# Editing a nanobody against a DUF4176 protein

Our target, a DUF4176 domain-containing protein from Bacillaceae: MQFSKEKLLPNGSIVLLKGGTKKIVIYGRKQLLMVEEPVMYDYIGCFYPEGYIDPDYTFVFNHDAIEEIIFVGFVDEEEEAFVGMLN

Our starting binder, a 126-residue nanobody: DVQLVESGGGLVQAGGSLRVSCAASGRTDILNTMGWFRQAPGKEREFVAAIILSVGSTYYADSVKGRFTISRDSAKNTVYLQMNSLKPEDTAVYYCAAIVVVPLRFSPEWEDLAYWGQGTQVTVSS

The site combines strands and loops of the target. The binder's CDR3 lies along target residues Thr58 to Phe61, pairing backbone to backbone through Val102 and Leu104, and reaches the loop around Lys18, which CDR1 also touches. Numbering runs sequentially along each chain, with no antibody scheme.

Every structure and binding effect here is computed, and none is measured. Each variant is compared with the parent sequence, meaning the best design so far.

## 1. Position 104

With methionine in place of Leu104, predicted binding trails that of the parent sequence. The CDR3 leucine rests against the target's Pro55 and Thr58. Methionine is also hydrophobic, but longer and more flexible, so it may fit less snugly. The variant has no reliable pose in which to check that.

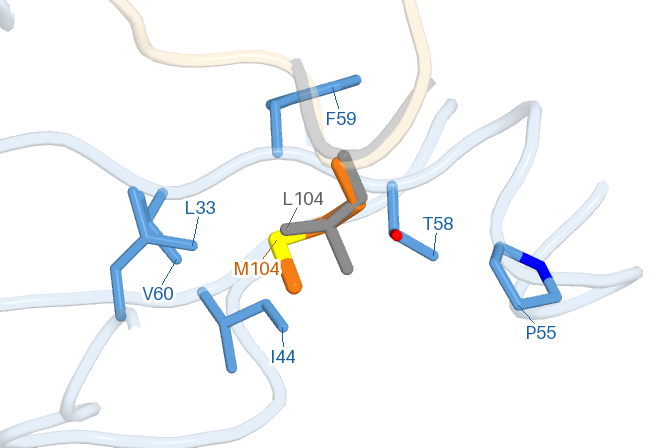
Methionine in place of Leu104 near target Pro55 and Thr58, with the old side chain gray, the new one orange and target residues blue. Only one of the repeated predictions is pictured each time, with dashes for its possible hydrogen bonds; some don't hold up in repeat predictions, and the text doesn't count them.

## 2. Position 103

Here isoleucine in place of Pro103 lowers predicted binding. The proline lies against the target's Phe59, between the two CDR3 residues that pair with its backbone. Its ring may hold that stretch in shape, though the variant's placement is too uncertain to tell.

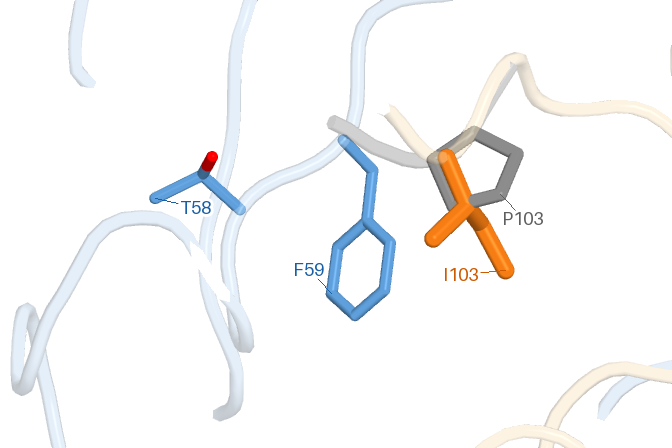
Isoleucine in place of Pro103, near target Thr58 and Phe59.

## 3. Position 104

Put alanine in place of Leu104 and we expect a weaker binder. Again, no trustworthy pose emerges. Alanine can still offer its backbone to the target's Thr58, so the leucine side chain itself probably matters.

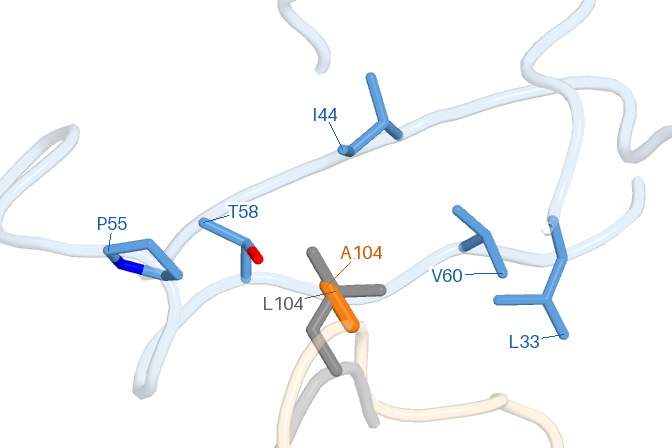
Alanine in place of Leu104, near target Pro55 and Thr58.

## 4. Positions 104, 113 and 114

Proline in place of Leu104, tryptophan in place of Leu113 and valine in place of Ala114 together seem to hurt predicted binding. Proline has no backbone hydrogen to donate, and tryptophan may crowd the target's Phe47 and Phe59, where Leu113 sits. Ala114 only grazes target Gly19. With the pose unresolved, we cannot divide the blame.

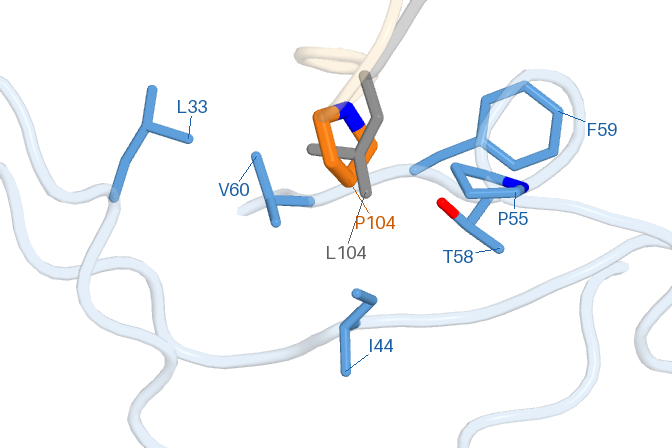
Proline in place of Leu104, near target Pro55, Thr58 and Phe59.

## 5. Positions 32, 104 and 113

With tyrosine in place of Asn32, tyrosine in place of Leu104 and isoleucine in place of Leu113, modelled binding falls short of the parent's. Asn32, in CDR1, hardly reaches the target's Tyr41, while both leucines make hydrophobic contacts that new shapes could disturb. The model cannot place this variant with confidence, and the starting sequence remains the parent.

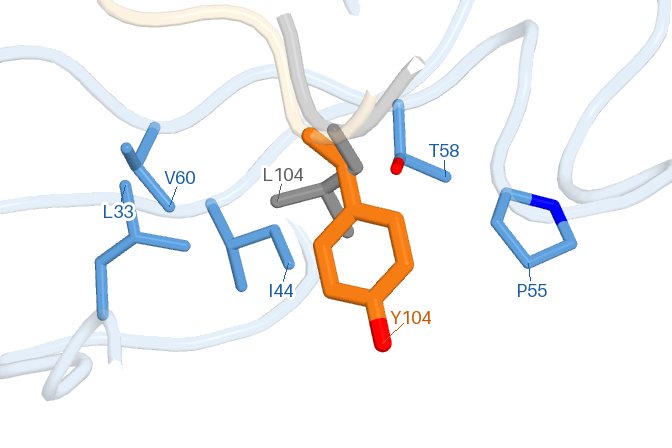
Tyrosine in place of Leu104, near target Pro55 and Thr58.

## 6. Positions 30, 105 and 107

Here serine in place of Ile30, lysine in place of Arg105 and asparagine in place of Ser107 raise predicted binding. Ile30 simply leans on the target's Lys18, whereas serine hydrogen-bonds to that lysine and to the backbone of Asp64. A small polar residue plausibly suits these charged surroundings.

In CDR3, Lys105 keeps arginine's salt bridge to target Asp56 but loses the one to Asp54, and Asn107 gives up serine's hydrogen bond to the Asp56 backbone. We cannot credit any one edit, and all three enter the parent sequence.

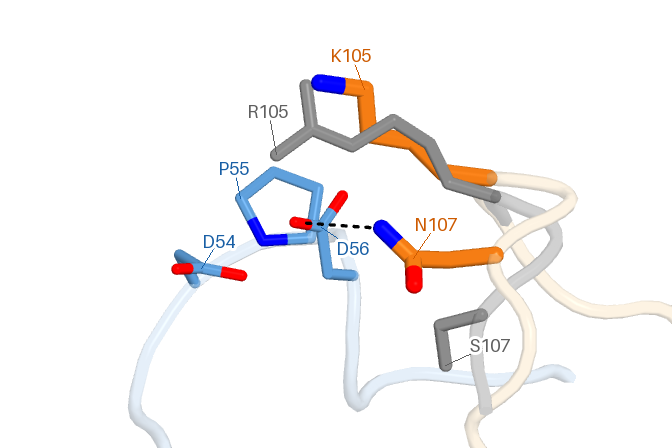
Lysine in place of Arg105 and asparagine in place of Ser107, near target Asp54, Pro55 and Asp56.

## 7. Positions 56, 100 and 104

Put leucine in place of Gly56, leucine in place of Val100 and valine in place of Leu104, and the predicted result is a much weaker binder. Gly56, in CDR2, has no lasting contact, while Val100 sits against the target's Leu17 and Ala65. Added bulk at either spot, or shorter reach at 104, could be responsible, but there is no dependable pose to inspect.

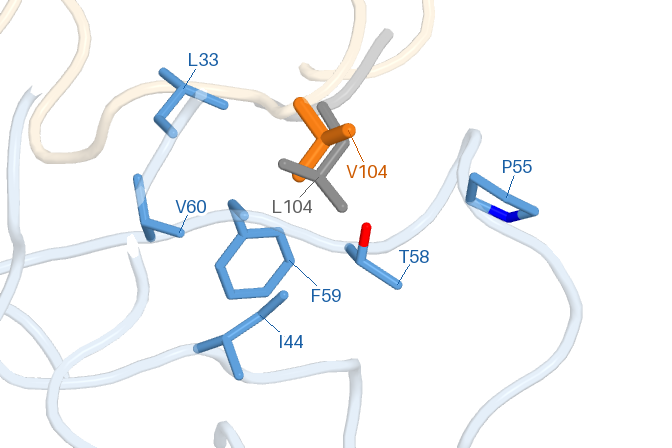
Valine in place of Leu104, near target Thr58 and Phe59.

## 8. Positions 100, 104 and 115

Alanine in place of Val100, methionine in place of Leu104 and alanine in place of Tyr115 seem to hurt predicted binding badly. The methionine has already fared poorly alone. The alanines also trim contact surface, including the tyrosine that lies along the target's Lys18 and Gly19 and hydrogen-bonds to the Gly19 backbone. The pose is again uncertain.

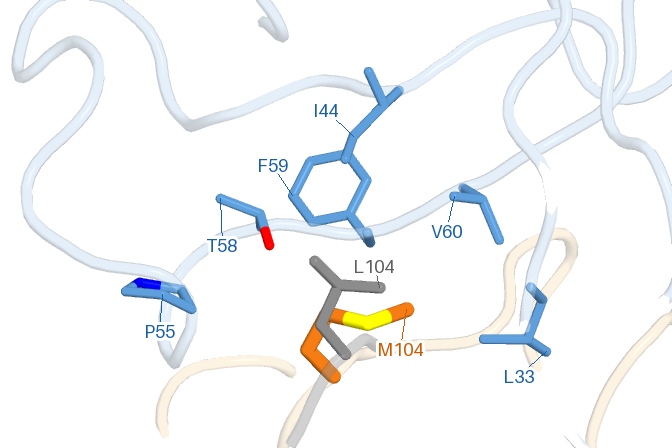
Methionine in place of Leu104, near target Leu33, Thr58 and Phe59.

## 9. Position 32

With leucine in place of Asn32, predicted binding far surpasses that of the parent sequence. Where asparagine just brushes the target's Tyr41, leucine settles against it, and an aromatic ring is a natural partner for a hydrophobic side chain.

Contacts appear elsewhere too: binder Ile52 meets target Val35, Ser57 meets Glu36, and Leu104 meets Phe59. This one edit seems to seat the whole nanobody better, and we carry it forward.

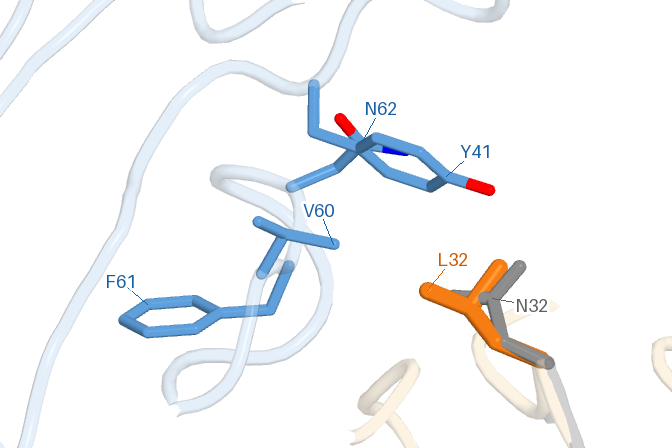
Leucine in place of Asn32, near target Tyr41 and Val60.

## 10. Position 100

Here threonine in place of Val100 keeps predicted binding about steady. It holds on to the target's Ala65 and trades Leu17 for Lys18. Threonine has nearly valine's shape, so this spot appears to tolerate some polarity. The parent keeps valine.

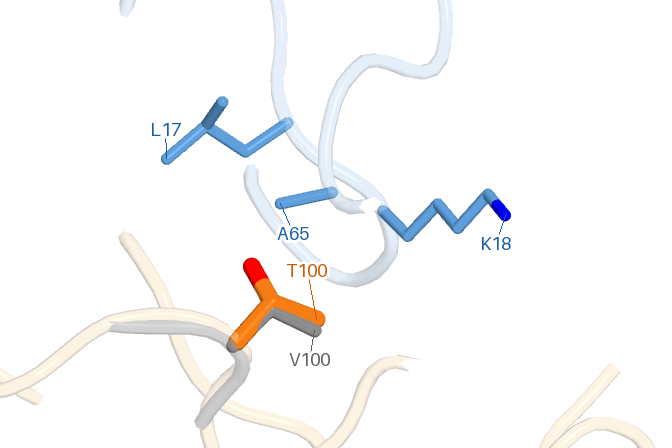
Threonine in place of Val100, near target Leu17, Lys18 and Ala65.

## 11. Positions 57, 100 and 108

Put lysine in place of Ser57, threonine in place of Val100 and asparagine in place of Pro108, and we expect a stronger binder. In CDR2, the lysine keeps serine's contact with the target's Glu36 and adds a salt bridge. Thr100 stays against target Ala65, neither residue at 108 makes steady contact, and binder Leu113 gains target Ile24.

The charge pair is an attractive explanation, since threonine alone changes little, but no variant separates it from Asn108. All three edits join the parent sequence.

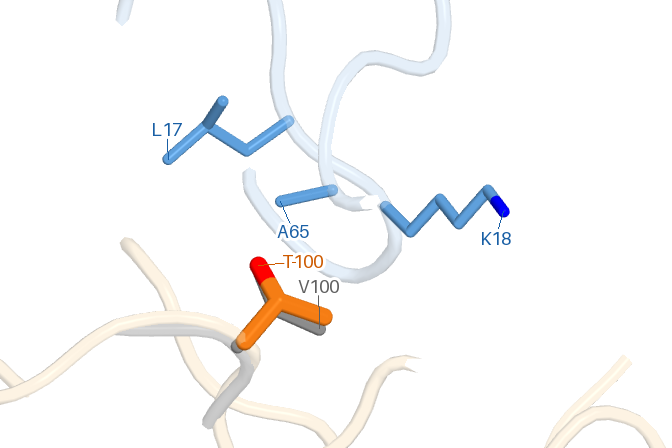
Threonine in place of Val100, near target Leu17, Lys18 and Ala65.

## 12. Position 55

Isoleucine in place of Val55 seems to do little to predicted binding. This CDR2 residue keeps its hydrophobic partner, the target's Val35, and loses touch with Glu37, which suggests that the second contact matters little. Valine stays.

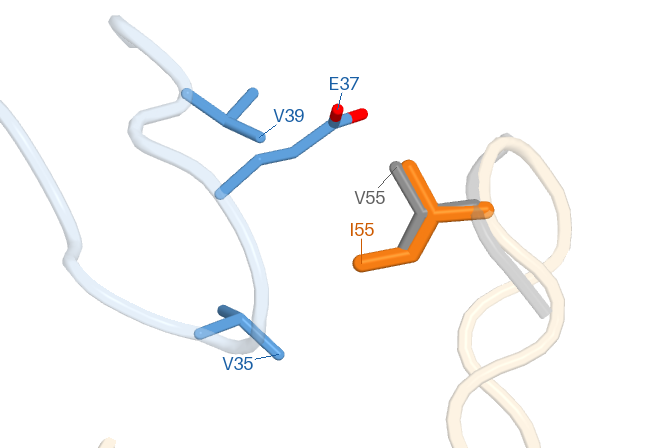
Isoleucine in place of Val55, near target Val35 and Glu37.

## 13. Positions 30, 32 and 102

With methionine in place of Ser30, threonine in place of Leu32 and tryptophan in place of Val102, computed binding falls far behind the parent's. Methionine forfeits serine's hydrogen bonds, and threonine scarcely reaches the target's Tyr41.

Tryptophan keeps valine's contacts with target Leu33, Tyr41 and Val60 and adds Val35, but binder Ile52 and Val55 both lose Val35. The large ring may push CDR2 away, although the shorter residue at 32 could also loosen it.

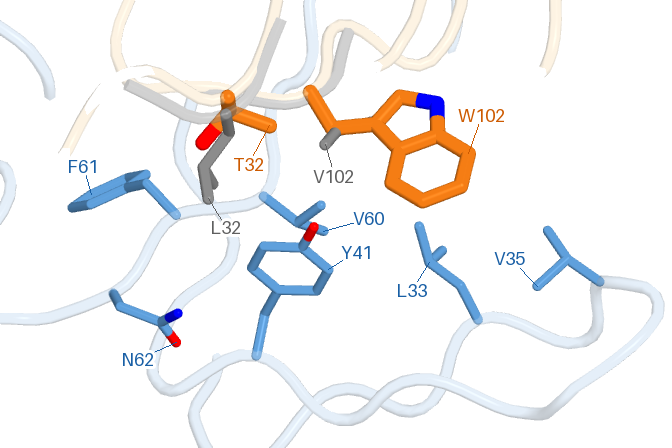
Tryptophan in place of Val102 and threonine in place of Leu32, near target Leu33, Val35, Tyr41 and Val60.

## 14. Positions 27, 100 and 104

Here tyrosine in place of Arg27, serine in place of Thr100 and aspartate in place of Leu104 sharply lower predicted binding. In the parent, Leu104 now nestles among the target's Leu33, Ile44, Pro55, Thr58 and Phe59. Aspartate keeps only Pro55 and the backbone bond to Thr58, and a charge probably suits this oily pocket poorly.

Ser100 still touches target Ala65. In CDR1, however, tyrosine loses arginine's salt bridge to target Glu67, and Ser30 loses its hydrogen bonds, so the cost may be shared.

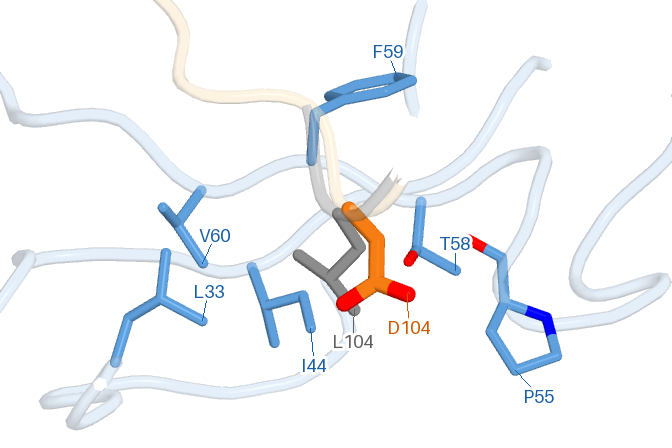
Aspartate in place of Leu104, near target Leu33, Ile44, Pro55 and Phe59.

## 15. Positions 52, 109 and 112

Put threonine in place of Ile52, aspartate in place of Glu109 and glutamate in place of Asp112, and the model predicts a weaker binder. The acidic swaps in CDR3 preserve their contacts, 109 with the target's Tyr57 and 112 with Thr21 and Lys22.

The smaller, more polar Thr52 lets go of target Val35, as does binder Val55, and Leu104 loses target Ile44. Lost hydrophobic contact is a plausible cause, though no edit is isolated.

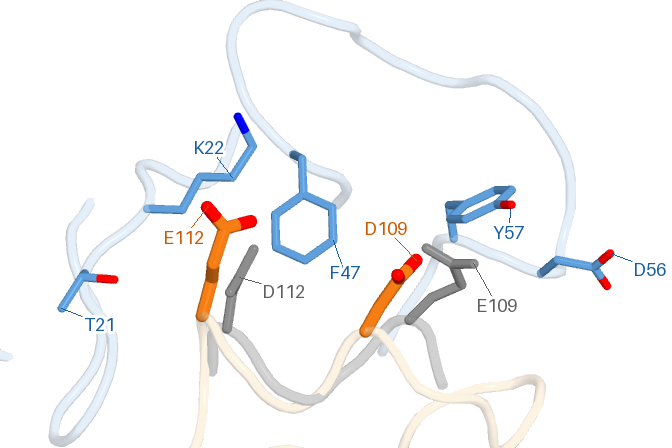
Glutamate in place of Asp112 and aspartate in place of Glu109, near target Thr21, Lys22 and Tyr57.

## 16. Position 30

Alanine in place of Ser30 seems to leave predicted binding about where it was. The hydrogen bonds to the target's Lys18 and Asp64 disappear, while the side chain still rests on Asp64. A small, close fit may therefore matter more than those bonds. We keep serine.

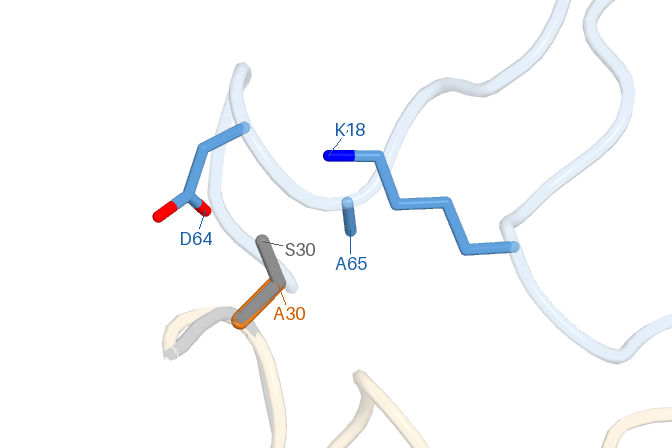
Alanine in place of Ser30, near target Lys18 and Asp64.

## 17. Position 103

With valine in place of Pro103, predicted binding trails that of the parent sequence. Valine only skims the target's Thr58 and Phe59. Next door, binder Leu104 loses Ile44 and Thr58, including the backbone bond. Together with the isoleucine result, this suggests that proline positions its neighbor.

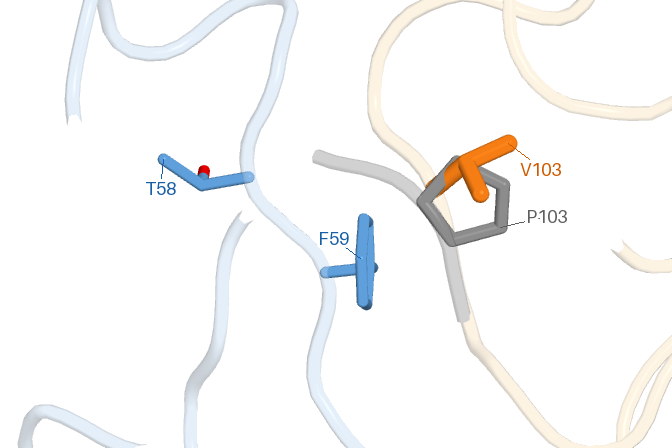
Valine in place of Pro103, near target Thr58 and Phe59.

## 18. Positions 105, 114 and 115

Here leucine in place of Lys105, valine in place of Ala114 and phenylalanine in place of Tyr115 lower predicted binding. Leucine still touches the target's Pro55 and Asp56 but brings no positive charge to that acidic loop. Position 114 remains marginal.

Phenylalanine, lacking a hydroxyl, loses the hydrogen bond to target Gly19. Binder Asp112 also loses its backbone bond to Thr21, and Leu104 slips off Pro55. Any of these could contribute.

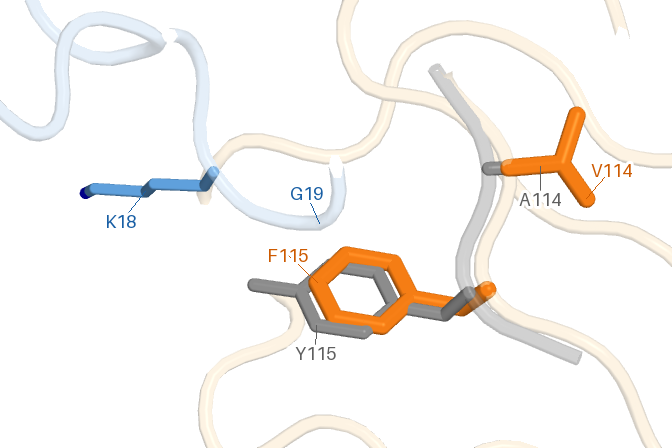
Phenylalanine in place of Tyr115 and valine in place of Ala114, near target Lys18 and Gly19.

## 19. Position 30

Put glycine in place of Ser30 and we expect a weaker binder. Steady contact with the target's Lys18 and Asp64 vanishes. Since alanine does without the hydrogen bonds, the likelier causes are the missing contact surface and a floppier CDR1.

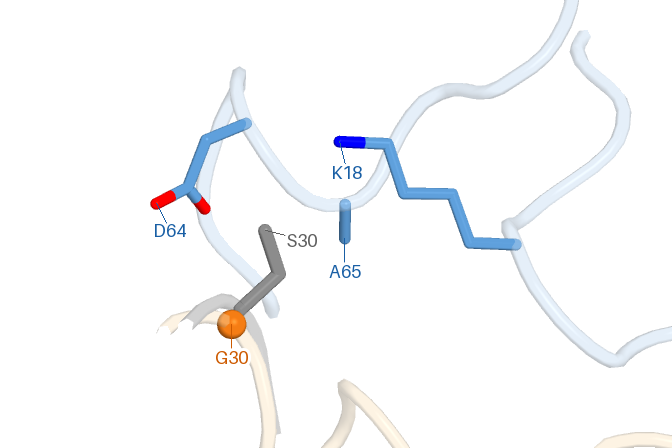
Glycine in place of Ser30, near target Lys18 and Asp64.

## The resulting design

The best design overall is variant 11: DVQLVESGGGLVQAGGSLRVSCAASGRTDSLLTMGWFRQAPGKEREFVAAIILSVGKTYYADSVKGRFTISRDSAKNTVYLQMNSLKPEDTAVYYCAAITVVPLKFNNEWEDLAYWGQGTQVTVSS

It differs from the start by Ser30, Leu32, Lys57, Thr100, Lys105, Asn107 and Asn108. Its interface is modelled with confidence, and it is predicted to bind far better than the starting nanobody.

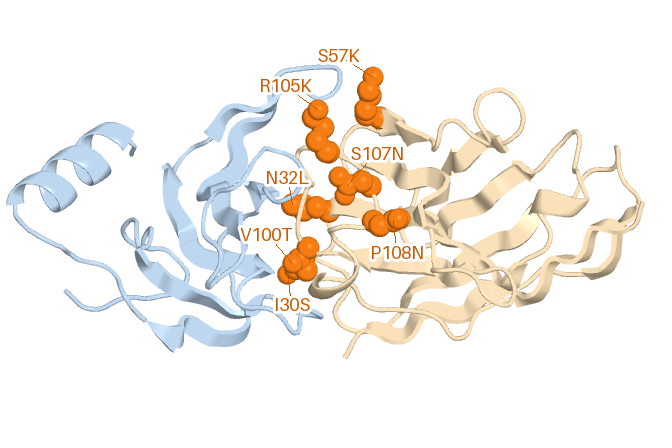
The final complex, with the target pale blue, the binder pale orange and side chains that differ from the start as orange spheres.

## What this target wants

The predictions favor a hydrophobic CDR3 segment paired with the target's backbone at Thr58 and Val60. That means Val102, a rigid Pro103 and, above all, Leu104 in the pocket lined by target Leu33, Ile44 and Phe59. Binder Val101 and Leu113 cover neighboring aromatic rings.

They also favor leucine at binder position 32 against target Tyr41, the clearest single gain, and hydrophobic CDR2 residues against target Val35. Position 30 does best with a small side chain, serine or alanine, while valine and threonine serve alike at 100. Around the rim, the preferred design offers Lys57, Lys105 and Arg27 to target Glu36, Asp56 and Glu67, and Tyr115 to the Gly19 backbone, though none of these is tested alone.

The predictions argue against replacing Pro103 or Leu104 and against glycine at 30. With less certainty, they discourage a bulky ring at 102 and small polar residues at 32 and 52.